The starting design is a 65-residue minibinder that lays two helices against a helical face of its target, a HEPN domain protein from unclassified Candidatus Bathyarchaeota. Nothing here is measured in a lab: the structures and all outcomes are computer predictions.

Target sequence: MMREKAFLMLKRAKRWLSPAEVELKKGHFDNVIYLCQMCVETAAKAVFTALGIDYPKEHDVSMVFRQLSQRDDLPLWFRKNVFTISATIKSLAEIRGDAAYGYERGLSPVYFKGKALDSIKAVASILNDCEKLLREIFK

Starting binder: NDDDEEDEEEDRETMKFLNLFINVMKDEDGKLSEEAKKLIITVAEIELSKNPELLEKFIKRVKSL

Predicted complex (target, then binder):
């Protein structure tokens, strides 16, 4: 039940990555950021669900995620990645508002280009890490 | 001044987190590769974005390792 729910959530997270890649090719860098944020937030919550961790109903769950670095029951390879994953969660949550509503503040899509390129690479790697972890937890 | 105490505690917890990252990335000789240093600094720039003085001090320390 927790296994099936966690993998379902991770599968849902992955569905946002394809549209993000399409938006990247179109130069819609603000949409890329928004979609990457949804992806990484859902992936983090899948990991929490797999571990039975309660999390706040917020976009930025990085403070909860950081604590995984000290979980001795998790594999070392994952604990090493927690630092970069938590930073990505925090960064994307912080810029999500600007990416979703930046036109009201005069921010063009080009403003987000560098972040969008970095975010797709980071999120793809995070999805792979989260899936590998879930497979190790539930093997 | 609850907000001030909360900010200082958050910075202390962030520094503990970043120091743990350094220790995890050290090799058997206690050294950081240049790639490890770059990654640690990248994370620190995000985590300490609200405290540039602390960030600068941390970056200096990482580069000296």
């Amino acid at each position: 039940m927790m296994r099936e729910k966690a993998f379902l959530m991770l599968k849902r997270a992955k569905r946002w990555l394809s549209p993000a890649e399409v938006e990247l090719k179109k130069g819609h860098f603000d949409n890329v950021i928004y979609l990457c944020q949804m992806c990484v937030e859902t992936a983090a919550k899948a990991v929490f669900t797999a571990l039975g961790i309660d999390y706040p109903k917020e976009h930025d769950v990085s403070m909860v995620f950081r604590q995984l670095s000290q979980r001795d029951d998790l594999p070392l390879w994952f604990r090493k990645n927690v630092f970069t994953i938590s930073a990505t969660i925090k960064s994307l949550a912080e810029i999500r508002g600007d990416a979703a509503y930046g036109y009201e503040r005069g921010l063009s899509p080009v403003y987000f280009k560098g972040k969008a390129l970095d975010s797709i690479k980071a999120v793809a790697s995070i999805l792979n890490d989260c899936e590998k972890l879930l497979r190790e937890i539930f093997k | 001044n609850d907000d001030d105490e909360e900010d200082e505690e958050e910075d202390r917890e962030t520094m503990k987190f970043l120091n743990l990252f350094i220790n995890v990335m050290k090799d058997e000789d206690g050294k950081l590769s240049e790639e490890a240093k770059k990654l640690i600094i990248t994370v620190a720039e995000i985590e300490l974005s609200k405290n540039p003085e602390l960030l600068e001090k941390f970056i200096k320390r990482v580069k000296s390792l």

On the binder's first helix, Phe17, Leu20, Phe21 and Val24 gather around the target's Phe83, while Thr14 hydrogen-bonds to target Arg66. On its second, Val43 and Ile46 cover the target's Thr84, Ala87, Lys90 and Ser91, and Glu47 forms salt bridges with Arg66 and Lys90. Each round mutates one binder residue in the incumbent, the best design so far.

## Round 1: Position 20

Leu20 to Glu outperforms the starting design in silico and becomes the incumbent. Leucine only packs against the target's Phe83. Glutamate keeps that contact and adds a hydrogen bond to target Ser69, suggesting that this spot suits a carbon stem with a polar tip.

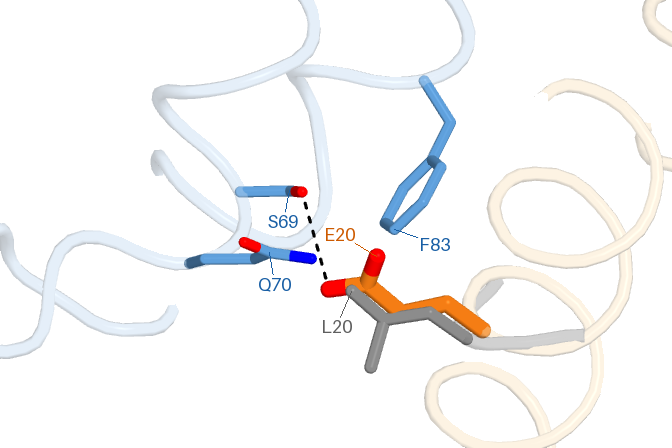
Leu20 to Glu, with the old side chain in gray, the new one in orange, and target Ser69, Gln70 and Phe83 in blue. Dashes in these pictures mark polar contacts in a single prediction; some don't hold up in repeat predictions, and the text doesn't count them.

## Round 2: Position 21

Phe21 to Val underperforms badly in silico and is dropped. In the incumbent, the ring rests against target Phe83 and Thr84; with valine, no reliable binding pose emerges. A short, branched side chain probably cannot cover the same surface.

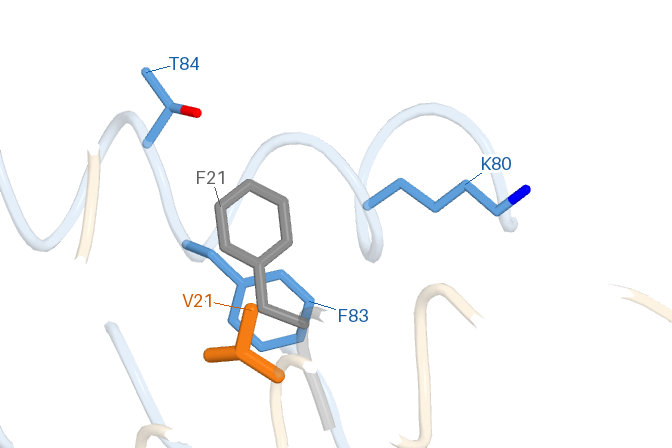
Phe21 to Val, near target Lys80, Phe83 and Thr84.

## Round 3: Position 17

With Phe17 to Leu, the design falls far behind in silico, so phenylalanine stays. Its ring lies against target Arg66 and Phe83, and the leucine variant cannot be placed with confidence. Leucine is hydrophobic too, but lacks the flat face that suits arginines and other rings.

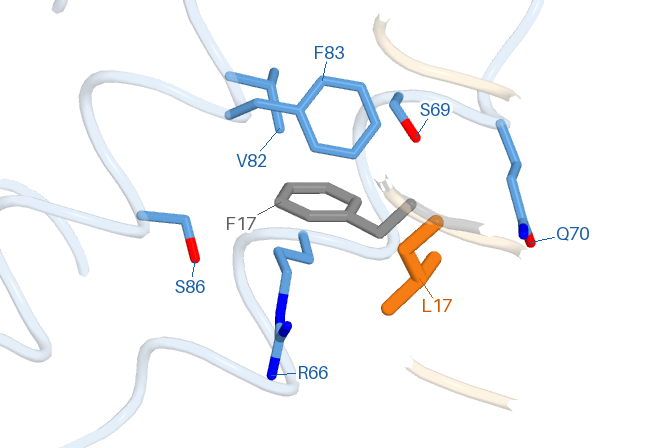
Phe17 to Leu, with target Arg66, Phe83 and their neighbors.

## Round 4: Position 20

Glu20 to Asp ties with the incumbent in silico, and glutamate is retained. The shorter acid still packs on target Phe83 and hydrogen-bonds to Gln70 instead of Ser69. Either polar partner appears to serve.

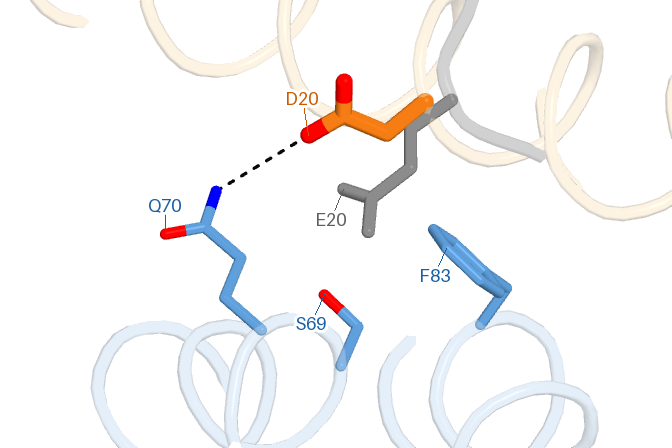
Glu20 to Asp, beside target Ser69, Gln70 and Phe83.

## Round 5: Position 43

Val43 to Thr makes little difference in silico and is not adopted. Valine sits snugly on target Thr84 and Ala87, whereas threonine only grazes those two and Phe83. Their similar branched shapes may explain why the swap is tolerated.

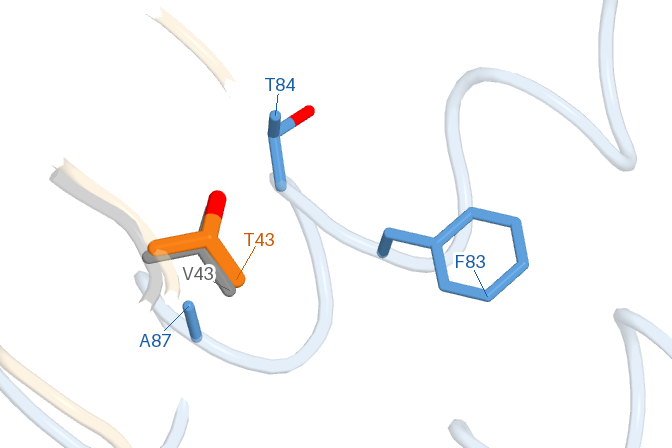
Val43 to Thr, opposite target Phe83, Thr84 and Ala87.

## Round 6: Position 39

Leu39 to Phe underperforms by a wide margin in silico, leaving the incumbent in place. Leucine, on the second helix, leans on target Thr84. With phenylalanine the predicted pose becomes uncertain, perhaps because a rigid ring fits this space poorly.

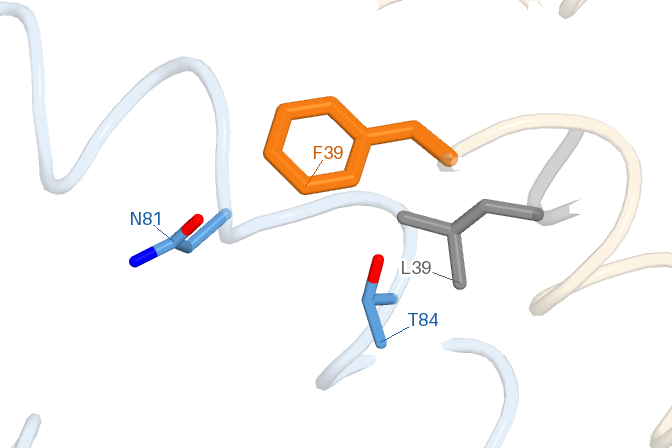
Leu39 to Phe, near target Asn81 and Thr84.

## Round 7: Position 47

Glu47 to Lys is discarded after underperforming heavily in silico. Glutamate pairs with the target's Arg66 and Lys90, while the lysine variant has no dependable pose. Reversing the charge likely turns attraction to both into repulsion.

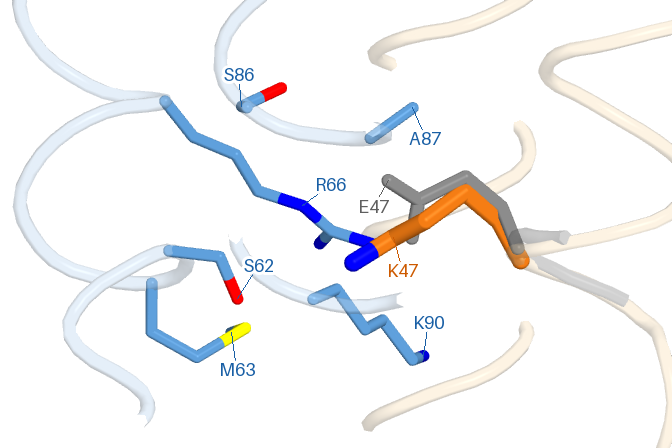
Glu47 to Lys, overlaid on the earlier design's pose, with target Arg66, Lys90 and surrounding residues.

## Round 8: Position 13

Glu13 to Val underperforms in silico, so glutamate remains. It only brushes target Arg66, and valine does little more, skimming Arg66 and Met63. Such faint contacts do not explain the loss, though removing a negative charge near arginine could contribute.

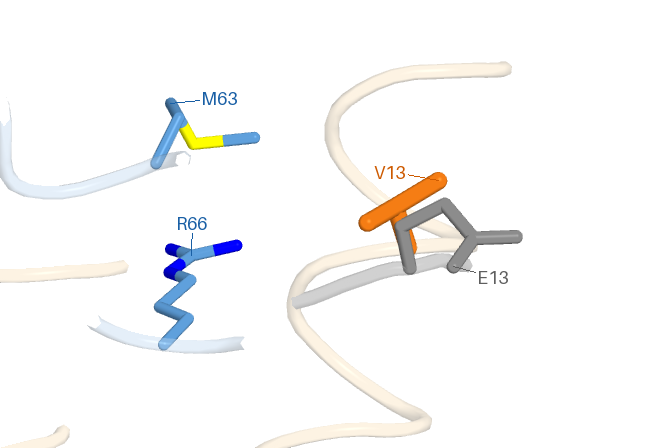
Glu13 to Val, near target Met63 and Arg66.

## Round 9: Position 17

For Phe17 to Ala, the result is a steep drop in silico, and the incumbent stands. A methyl group replaces the ring that meets target Arg66 and Phe83, and no convincing pose remains. As with leucine, the missing aromatic surface is the likely cause.

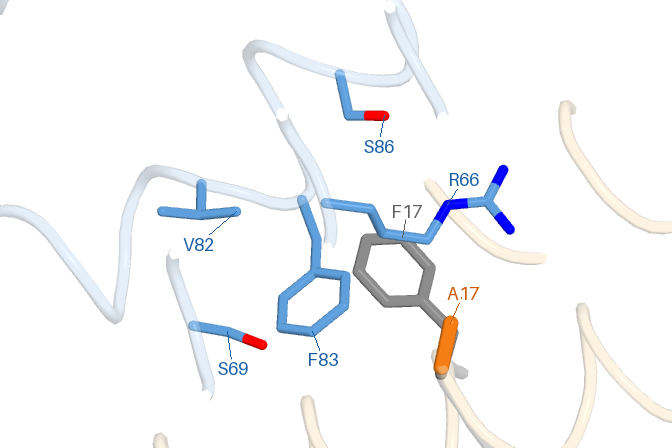
Phe17 to Ala, facing target Arg66, Phe83 and nearby residues.

## Round 10: Position 21

Phe21 to Leu also underperforms sharply in silico and is set aside. Without the ring against target Phe83 and Thr84, the binder's placement is again unclear. Leucine is larger than valine yet fails to substitute, pointing to a need for phenylalanine's shape or full bulk.

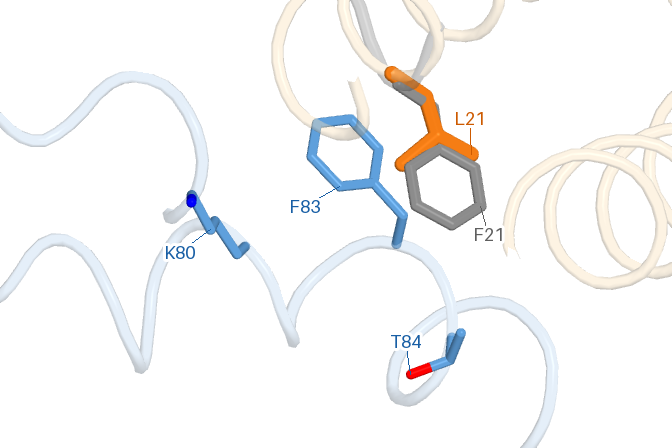
Phe21 to Leu, superimposed on the earlier design's pose, with target Lys80, Phe83 and Thr84.

## Round 11: Position 17

Phe17 to Tyr outperforms the incumbent in silico and is carried forward. Tyrosine preserves the ring's packing on target Arg66 and Phe83, consistent with an aromatic preference. The contacts leave the gain unexplained: the hydroxyl makes no steady hydrogen bond to the target, and binder Phe21 actually loses its packing on Thr84.

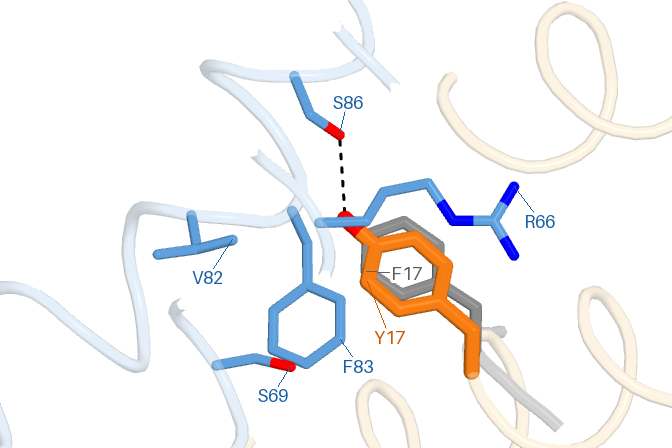
Phe17 to Tyr, alongside target Arg66, Phe83 and Ser86.

## Round 12: Position 46

Ile46 to Leu underperforms severely in silico, and isoleucine is kept. Both pack against target Ala87 and Lys90, but only isoleucine also meets Ser91. One lost contact hardly accounts for so large a drop; the position of the side chain's branch may be important to the fit.

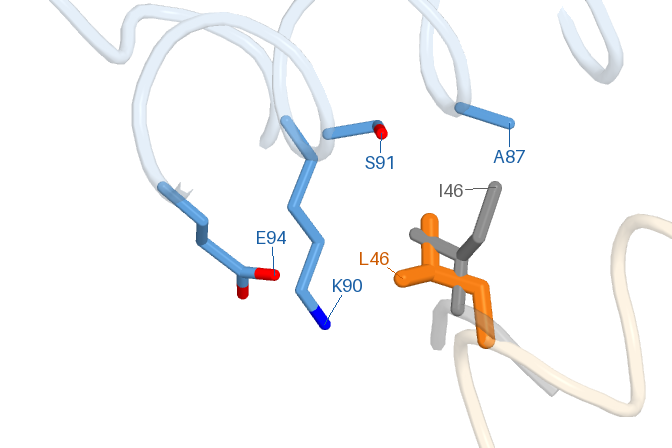
Ile46 to Leu, with target Ala87, Lys90, Ser91 and Glu94.

## Round 13: Position 10

Glu10 to Tyr outperforms in silico, giving a new incumbent. Glutamate has no lasting contact with the target, while tyrosine packs on Met63 and hydrogen-bonds to Lys90. Binder Glu47 gives up its salt bridge to that lysine, but the extended interface seems to more than compensate.

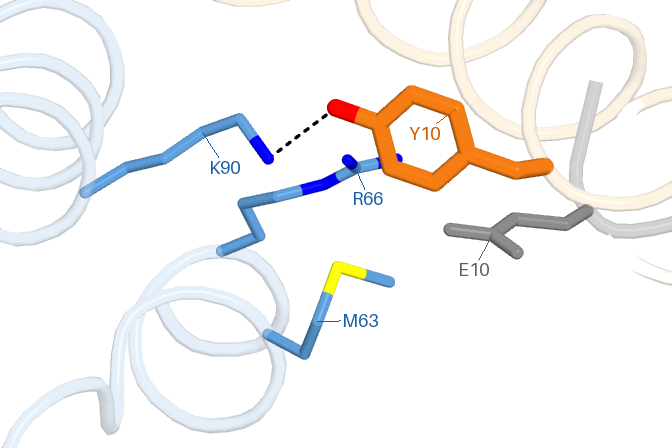
Glu10 to Tyr, near target Met63, Arg66 and Lys90.

## Round 14: Position 24

Val24 to Ser trails far behind in silico and goes no further. Valine nestles against target Lys80 and Phe83; the serine variant yields no trustworthy pose. A small polar group is presumably a poor partner for Phe83's ring and the lysine's carbon chain.

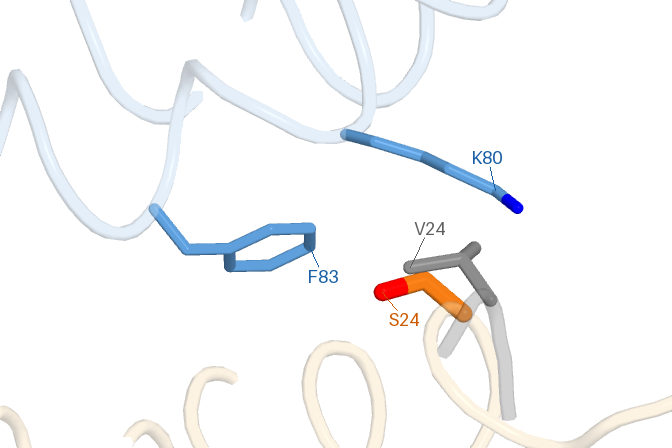
Val24 to Ser, beside target Lys80 and Phe83.

## Round 15: Position 39

Leu39 to His underperforms in silico, so leucine stays. By now leucine only lightly touches target Thr84, and histidine makes no consistent target contact. Elsewhere, binder Tyr17 gains a hydrogen bond to Ser86, but Glu20 loses one it now has to Gln70, and Val43 comes off Thr84. Leucine may help seat the helices in a way that neither ring tried here can.

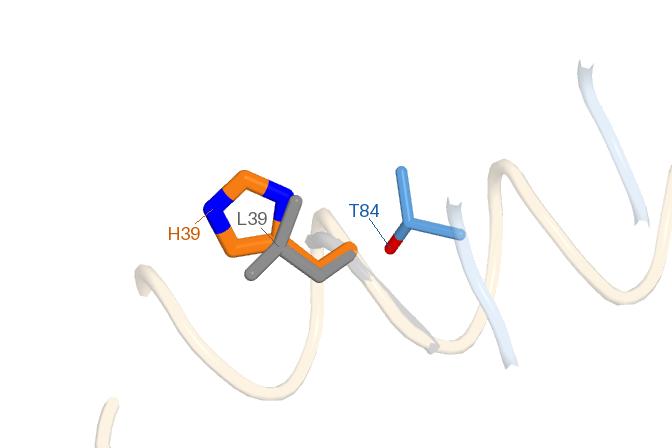
Leu39 to His, next to target Thr84.

## Round 16: Position 10

Tyr10 to Phe underperforms in silico, and tyrosine is retained. The ring still packs on target Met63, but the hydrogen bond to Lys90 is gone, and binder Glu47 regains its salt bridge there. Since only the hydroxyl differs, that hydrogen bond probably supplies part of tyrosine's advantage.

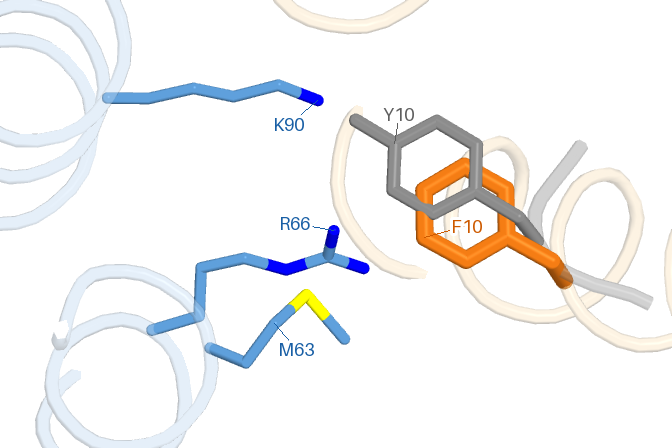
Tyr10 to Phe, with target Met63, Arg66 and Lys90.

## What this target wants

The best design is the incumbent from round 13, carrying Leu20 to Glu, Phe17 to Tyr and Glu10 to Tyr. It far outperforms the start in silico, with a confidently predicted interface.

Final binder: NDDDEEDEEYDRETMKYLNEFINVMKDEDGKLSEEAKKLIITVAEIELSKNPELLEKFIKRVKSL

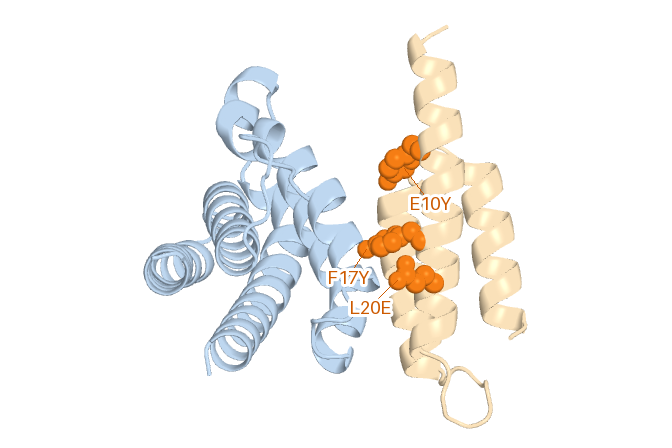
The final complex, with the target in pale blue, the binder in pale orange, and side chains that differ from the start as orange spheres.

The predictions favor a hydrophobic cluster around the target's Phe83: an aromatic ring at binder position 17, preferably tyrosine, with phenylalanine at 21 and valine at 24. On the second helix they favor isoleucine at 46 and leucine at 39, while 43 accepts valine or threonine.

Around that core, they favor polar partners. Binder position 20 takes either acid near target Ser69 and Gln70, and tyrosine at 10 links target Met63 and Lys90. The target's Arg66 is met by binder Glu47 and by Thr14, which is never varied.

The changes to avoid, by these predictions, are removing the rings at 17 or 21, putting serine at 24, a ring at 39 or leucine at 46, trading Glu13 for valine, and placing a positive charge at 47.